The target is a bacterial RidA family protein.

Target sequence: MEITSIDPQGRSYAQGALLTGATRLLYISGQVPETPDGAVPGDFEAQCRLAWDNVLGVLARAGLSKEHLVKVTVFLSDRRHREANSRIRHEVLGGHSPALTVVITGIYDEAWLLEIEAVAAA

Starting nanobody, numbered sequentially along the chain: QVQLVETGGGLVQPGGSLRLSCTASGFTFSKFMMTWYRQAPGKQRELVAVITSVDDATNYTDSVRGRFTISRDNTKNMVYLQMNSLKPEDTAVYYCNVGASDSWGQGTQVTVSS

Co-folded model of the target and the binder:
């Protein structure tokens, strides 16, 4: 199985992700910035890291790594969070560059400043 | 380069305890979720425990919940696994991992037998 990044942009995303020869697909439901106990941090950076922790937790449970991510979609509650969102994603993904969509939108609970859904393949 | 070194494994009787340690370097430790995995002979590596980068929240696979405790020390760049009430089915090589990545250490062998 191979994921080919089309025009990677240097901030851990690419214009496309071409998947070749995958036998498993993992669809990751939108992950919200909650701990397993349901606590939600107050600030965006803590929420963003926690939402990513939750994405990575689903990958780990499926026996996959962040390098298996093909597509990531981030829902942000406010455009003021754009820079922190991009910086934290880059810290989490490092050199891996999945296809990416980020939109500003209302999120299911007003306390959630972001939500992250993803697709992985192996 | 991410480097992970697991220690603390050994031979123990059923019902016994062990404490595993993982020393981590090559990244900003406090910013990343840390995990423990295990791999028994002939089996795929499986998730054991997770500790988040925020608030040190934890989660466990069902077979170890209530018996194992993951913790971290961000000042020492260490993650730990306290294993109590050990059973023969816990026999495996144990690995720590950072951020659900493809970077692995050598692991540490845990053997539970009478």
């Amino acid at each position: 199985m191979e994921i080919t990044s089309i025009d990677p942009q240097g901030r851990s995303y690419a214009q496309g992700a071409l998947l070749t020869g995958a036998t498993r697909l993992l669809y990751i439901s939108g992950q919200v910035p909650e701990t397993p106990d349901g606590a939600v941090p107050g600030d965006f950076e803590a929420q963003c890291r926690l939402a990513w922790d939750n994405v990575l937790g689903v990958l780990a449970r499926a026996g996959l790594s962040k390098e298996h991510l093909v597509k990531v979609t981030v829902f942000l509650s406010d455009r003021r969070h754009r820079e922190a969102n991009s910086r934290i994603r880059h810290e989490v993904l490092g050199g891996h560059s999945p296809a990416l969509t980020v939109v500003i939108t209302g999120i299911y609970d007003e306390a959630w400043l972001l939500e992250i859904e993803a697709v992985a393949a192996a | 380069q991410v480097q992970l070194v697991e220690t603390g494994g050994g031979l123990v009787q059923p019902g016994g305890s062990l404490r595993l340690s993982c020393t981590a370097s090559g990244f900003t430790f406090s910013k990343f979720m840390m995990t423990w995995y295990r791999q028994a002979p002939g089996k795929q590596r499986e998730l054991v425990a997770v500790i988040t980068s925020v608030d040190d929240a934890t989660n466990y696979t069902d077979s170890v919940r209530g018996r194992f405790t993951i913790s971290r020390d961000n000042t020492k760049n260490m993650v730990y696994l306290q294993m109590n009430s050990l059973k023969p089915e816990d026999t495996a090589v144990y690995y720590c991992n950072v951020g659900a990545s493809d970077s692995w250490g050598q692991g540490t062998q845990v053997t539970v037998s009478s």

Nothing here was tested at the bench: the structures and all effects on binding are a model's predictions.

Problem. The first trial makes the replacement S101A in the nanobody's CDR3. How does it compare with the starting design?

Solution. It ranks worse, and the start remains the incumbent. Ser101 only grazes the target's Ser65, Lys66 and Glu67, yet alanine leaves the model without a reliable pose. A small polar side chain may suit this loop, though such faint contacts cannot explain the result.

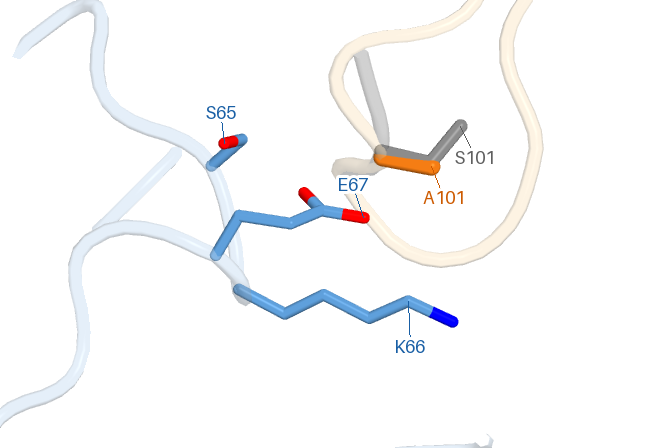
S101A beside the target's Ser65, Lys66 and Glu67, with the old side chain gray, the new one orange and target residues blue. Each close-up shows one of several predicted models, with close polar atoms joined by dashes; the description keeps to bonds found in a majority of the models.

Problem. What does G99N do in the same loop?

Solution. It ranks better and becomes the incumbent. Glycine scarcely reaches the target's Leu56 and Lys66. Asn99 rests against both and hydrogen-bonds to the backbone of target Val92, so its amide plausibly adds a polar anchor while filling space.

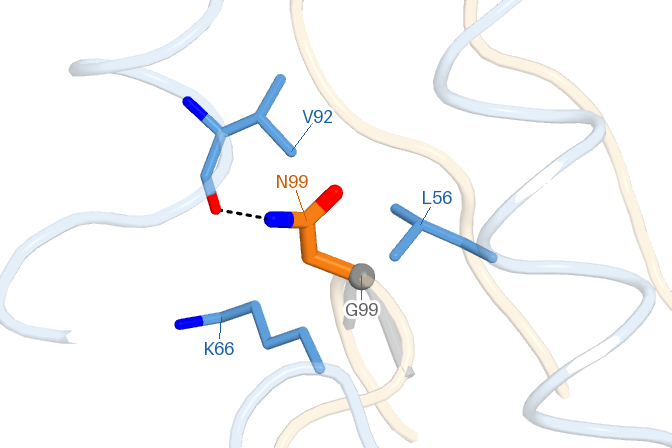
G99N with the target's Leu56, Lys66 and Val92.

Problem. How does S53R fare in CDR2?

Solution. It ranks far lower. The binder's Ser53 hydrogen-bonds to the target's Asp53 through both backbone and side chain. Arginine might seem a natural partner for aspartate, but no dependable pose emerges, perhaps because it is too long for this close pairing.

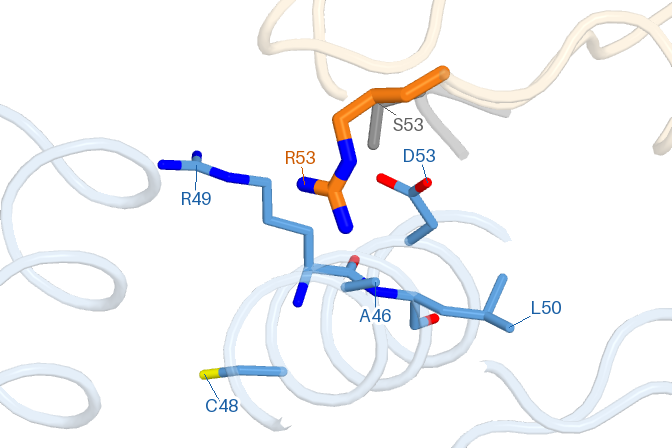
S53R laid onto the incumbent's pose, near the target's Arg49, Leu50 and Asp53.

Problem. What happens with A100K in CDR3?

Solution. The variant comes out far behind in the prediction. Ala100 sits against target Leu56, and its backbone hydrogen-bonds to that of target Lys66. With lysine the placement becomes uncertain; a long, charged chain probably cannot fit where the backbones approach so closely.

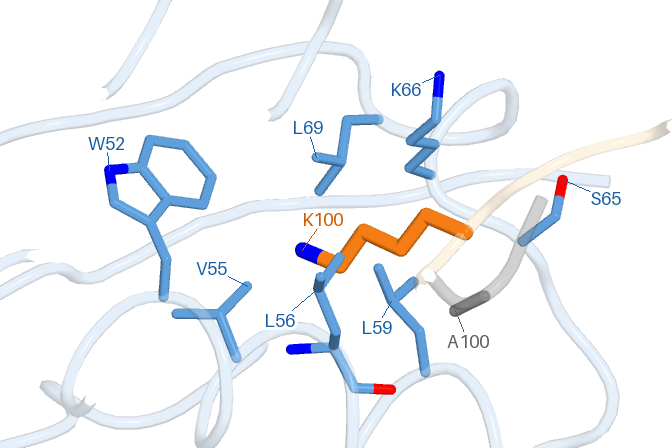
A100K laid onto the incumbent's pose, near the target's Leu56, Leu59 and Lys66.

Problem. Where does S101N leave CDR3?

Solution. The design ranks worse. Asn101 brushes the target's Lys66 and Glu67 but loses serine's faint touch on Ser65. Nearby, the binder's Asn99 comes off Lys66, and its Asp102 no longer sits close to the like charge of Glu67. With alanine also behind, the loop seems to prefer a residue both small and polar.

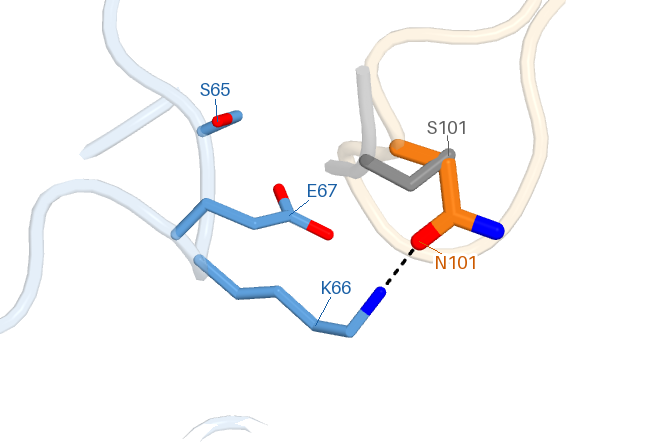
S101N beside the target's Ser65, Lys66 and Glu67.

Problem. What is the effect of S53Q in CDR2?

Solution. It ranks far worse. Glutamine can form hydrogen bonds, but serine's pair of bonds to target Asp53 gives way to an uncertain pose. Polarity alone appears insufficient when the side chain is longer.

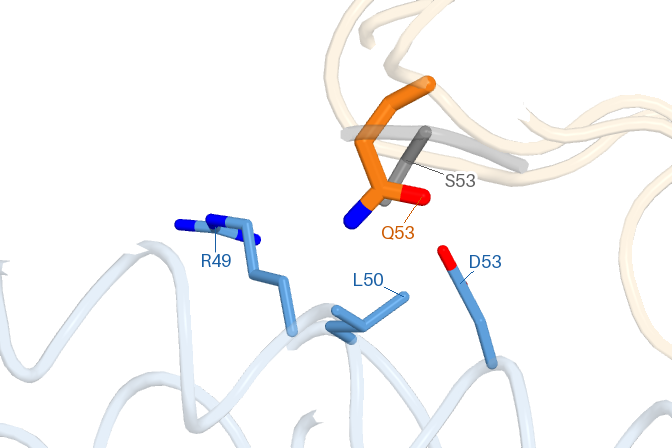
S53Q laid onto the incumbent's pose, with the target's Arg49, Leu50 and Asp53.

Problem. And S53G, which removes that side chain?

Solution. This too falls far behind, with no trustworthy pose. Glycine cannot crowd the target, so bulk is not the whole explanation. Together, the three replacements suggest that target Asp53 needs a hydroxyl at serine's short reach.

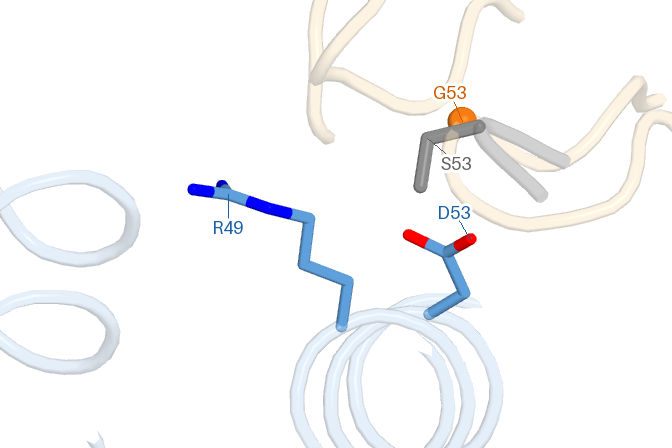
S53G laid onto the incumbent's pose, with the target's Arg49 and Asp53.

Problem. Next door in CDR2, how does T52Y compare?

Solution. It comes out ahead in the prediction and joins G99N in the incumbent. Threonine lies against the target's Leu50 and Asp53. Tyrosine keeps both contacts, extends to Pro36 and hydrogen-bonds to Asn54. Aromatic rings pack well on proline and leucine, although this trial cannot separate the ring's contribution from the hydroxyl's.

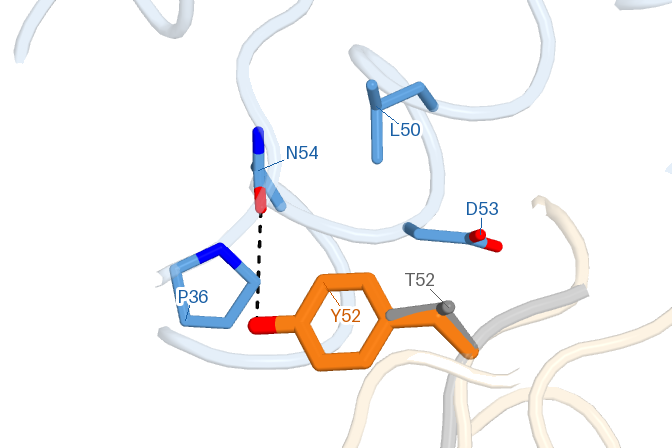
T52Y with the target's Pro36, Leu50, Asp53 and Asn54.

Problem. What follows from D56N, which removes a charge from CDR2?

Solution. The ranking is about the same, so the incumbent stays. Neither aspartate nor asparagine holds a lasting contact with the target. The binder's Val54 loses touch with target Ala46, at little apparent cost.

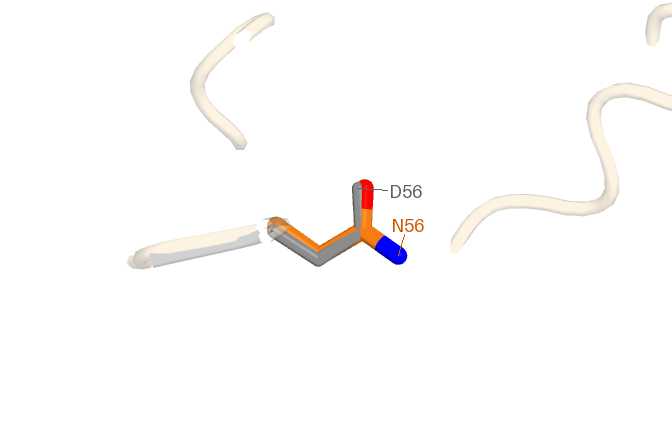
D56N, with no target residue near enough to draw.

Problem. What about D55G, one position earlier?

Solution. It finishes roughly level and is not kept. The binder's Asp55 has no steady partner on the target, and neither does glycine, so this side chain seems to contribute little.

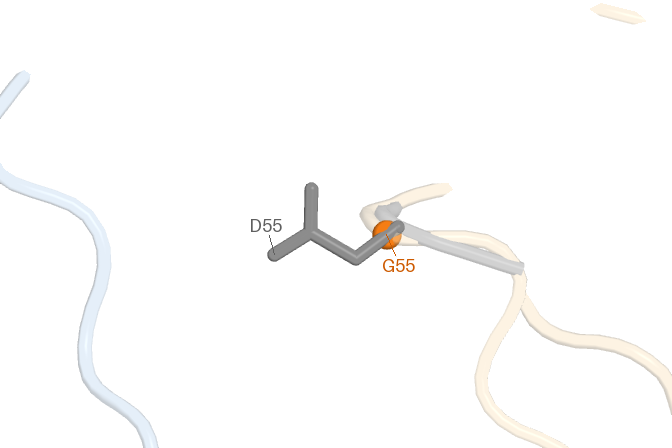
D55G, with no target residue within drawing range.

Problem. Turning to CDR1, how does M33W rank?

Solution. It ranks far lower. Met33 lies along a target helix, touching Asp53, Leu56 and Gly57. Tryptophan yields no reliable pose, possibly because its rigid rings cannot follow that surface as a flexible methionine can.

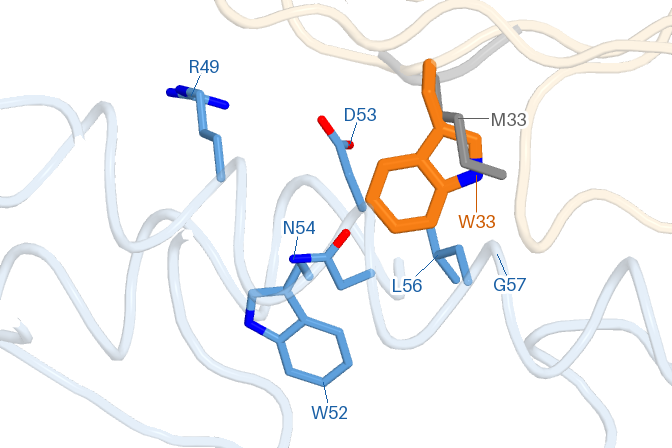
M33W laid onto the incumbent's pose, with the target's Asp53, Leu56 and Gly57.

Problem. What does V54P do to CDR2?

Solution. The design comes out far behind. Val54 nestles against the target's Ala46, Arg49 and Leu50, whereas the proline variant cannot be placed with confidence. Proline restricts the backbone and removes an amide hydrogen, which may distort the loop beside the binder's Ser53.

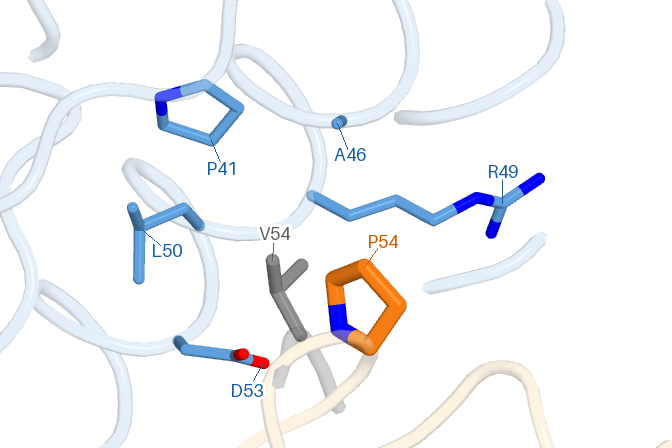
V54P laid onto the incumbent's pose, with the target's Ala46, Arg49 and Leu50.

Problem. How does D102N in CDR3 affect the ranking?

Solution. It changes little, and Asp102 stays. Both residues rest on target Glu67 and make a backbone hydrogen bond with it. Asparagine removes the pairing of like charges, yet brings no clear predicted gain, so that repulsion is probably weak.

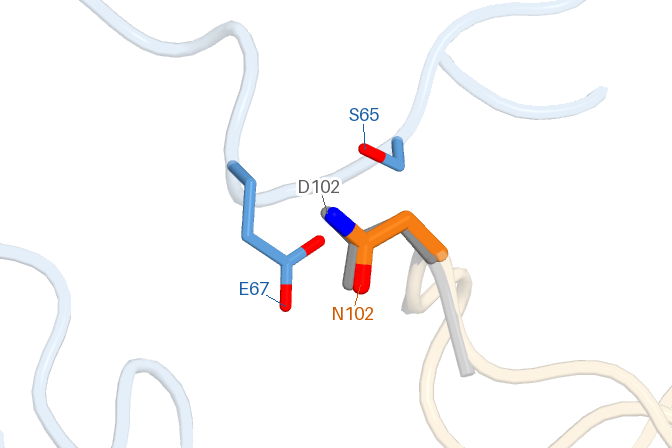
D102N beside the target's Ser65 and Glu67.

Problem. What comes of N99M in CDR3?

Solution. It ranks far worse. Methionine keeps the contacts with the target's Leu56 and Lys66 and leans on Val92, but loses asparagine's hydrogen bond to the Val92 backbone. The binder's Met33 also leaves target Gly57. Hydrophobic packing seems a poor substitute for the amide here.

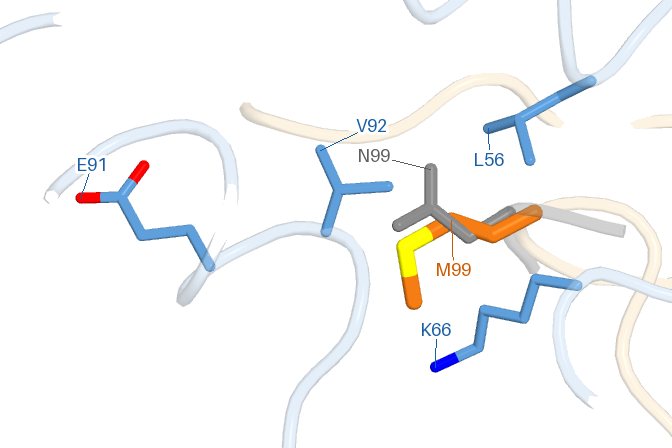
N99M with the target's Leu56, Lys66, Glu91 and Val92.

Problem. Y52F removes a hydroxyl from CDR2. What is the result?

Solution. The two designs rank about equally, and Tyr52 is retained. Phenylalanine still covers the target's Pro36, Leu50 and Asp53, giving up only the hydrogen bond to Asn54. The earlier gain over threonine therefore probably comes mostly from the ring.

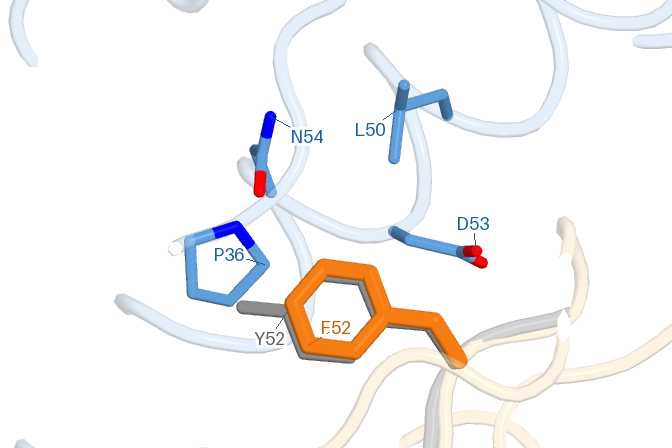
Y52F with the target's Pro36, Leu50, Asp53 and Asn54.

Problem. How does M33Y fare in CDR1?

Solution. It ranks far below the incumbent. Methionine's contacts with the target's Asp53, Leu56 and Gly57 again give way to an unreliable pose. Both aromatics tried here fall behind, suggesting too little room for a ring against this helix.

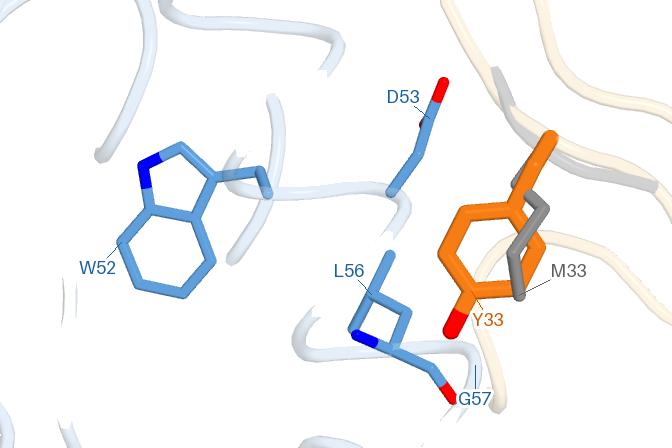
M33Y laid onto the incumbent's pose, with the target's Asp53, Leu56 and Gly57.

Problem. What happens with F32S, also in CDR1?

Solution. It ranks higher and enters the incumbent. Phe32 by now only skims target Glu91, and serine makes no steady contact. The binder's Lys31 loses its salt bridge to Glu91, its Met33 leaves target Gly57, and its Asn99 leaves target Lys66. These losses do not explain the gain; shedding a little-used ring may simply let the loop settle better.

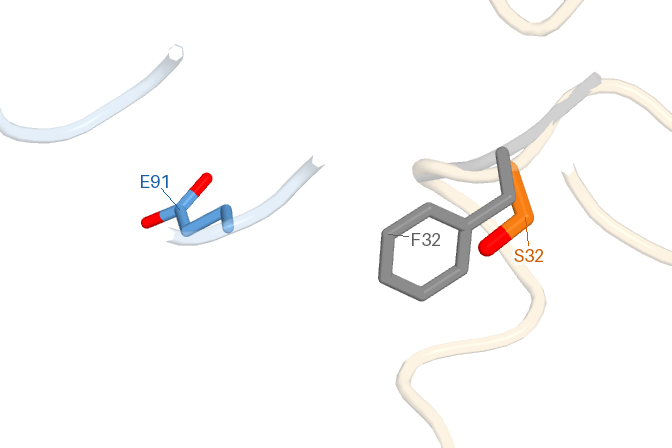
F32S near the target's Glu91.

Problem. How does A100L in CDR3 compare?

Solution. It comes out far behind in the prediction. Leucine keeps alanine's contact with target Leu56 and the backbone bond to Lys66, while also reaching Leu59, Ala60 and Ser65. Elsewhere, the binder's Val54 gains a backbone hydrogen bond to target Asp53 but leaves Ala46, and its Ala57 meets target Pro36. Meanwhile its Met33 comes off target Asp53, and its Asp102 loses the backbone bond to target Glu67. As with lysine, size is the likely trouble: the added bulk appears to shift the whole interface.

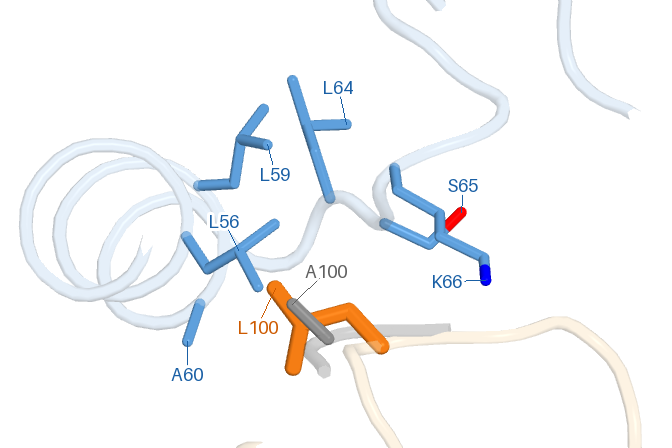
A100L with the target's Leu56, Leu59, Ala60, Ser65 and Lys66.

The best design overall carries F32S+T52Y+G99N. It ranks far better than the start, and its interface is predicted with confidence.

Final sequence: QVQLVETGGGLVQPGGSLRLSCTASGFTFSKSMMTWYRQAPGKQRELVAVIYSVDDATNYTDSVRGRFTISRDNTKNMVYLQMNSLKPEDTAVYYCNVNASDSWGQGTQVTVSS

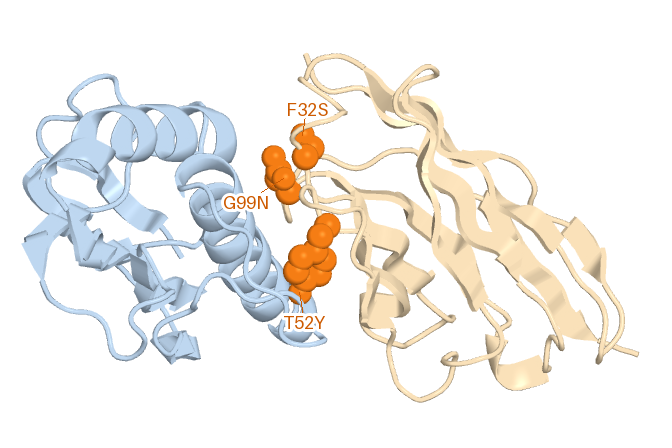
The final complex, with the target pale blue, the binder pale orange and the side chains that differ from the start as orange spheres.

What does this target want from a binder? The predictions favor a close fit along its helix around Asp53. In CDR2, that means an aromatic ring at 52 over the target's Pro36 and Leu50, serine at 53 bonding to target Asp53, and valine rather than proline at 54. In CDR1 they favor flexible methionine at 33 and, for unclear reasons, serine over phenylalanine at 32. Framework Tyr37 and Leu47 also rest on target Ala60, though neither was varied.

In CDR3 they favor asparagine at 99, tiny alanine at 100 and small, polar serine at 101, with the backbone at 100 and 102 bonding to the target's Lys66 and Glu67. Removing the charge at binder position 55, 56 or 102 makes little predicted difference. The predictions weigh against rings at 33, longer side chains or glycine at 53, methionine at 99 and bulk at 100, even when that bulk touches more of the target.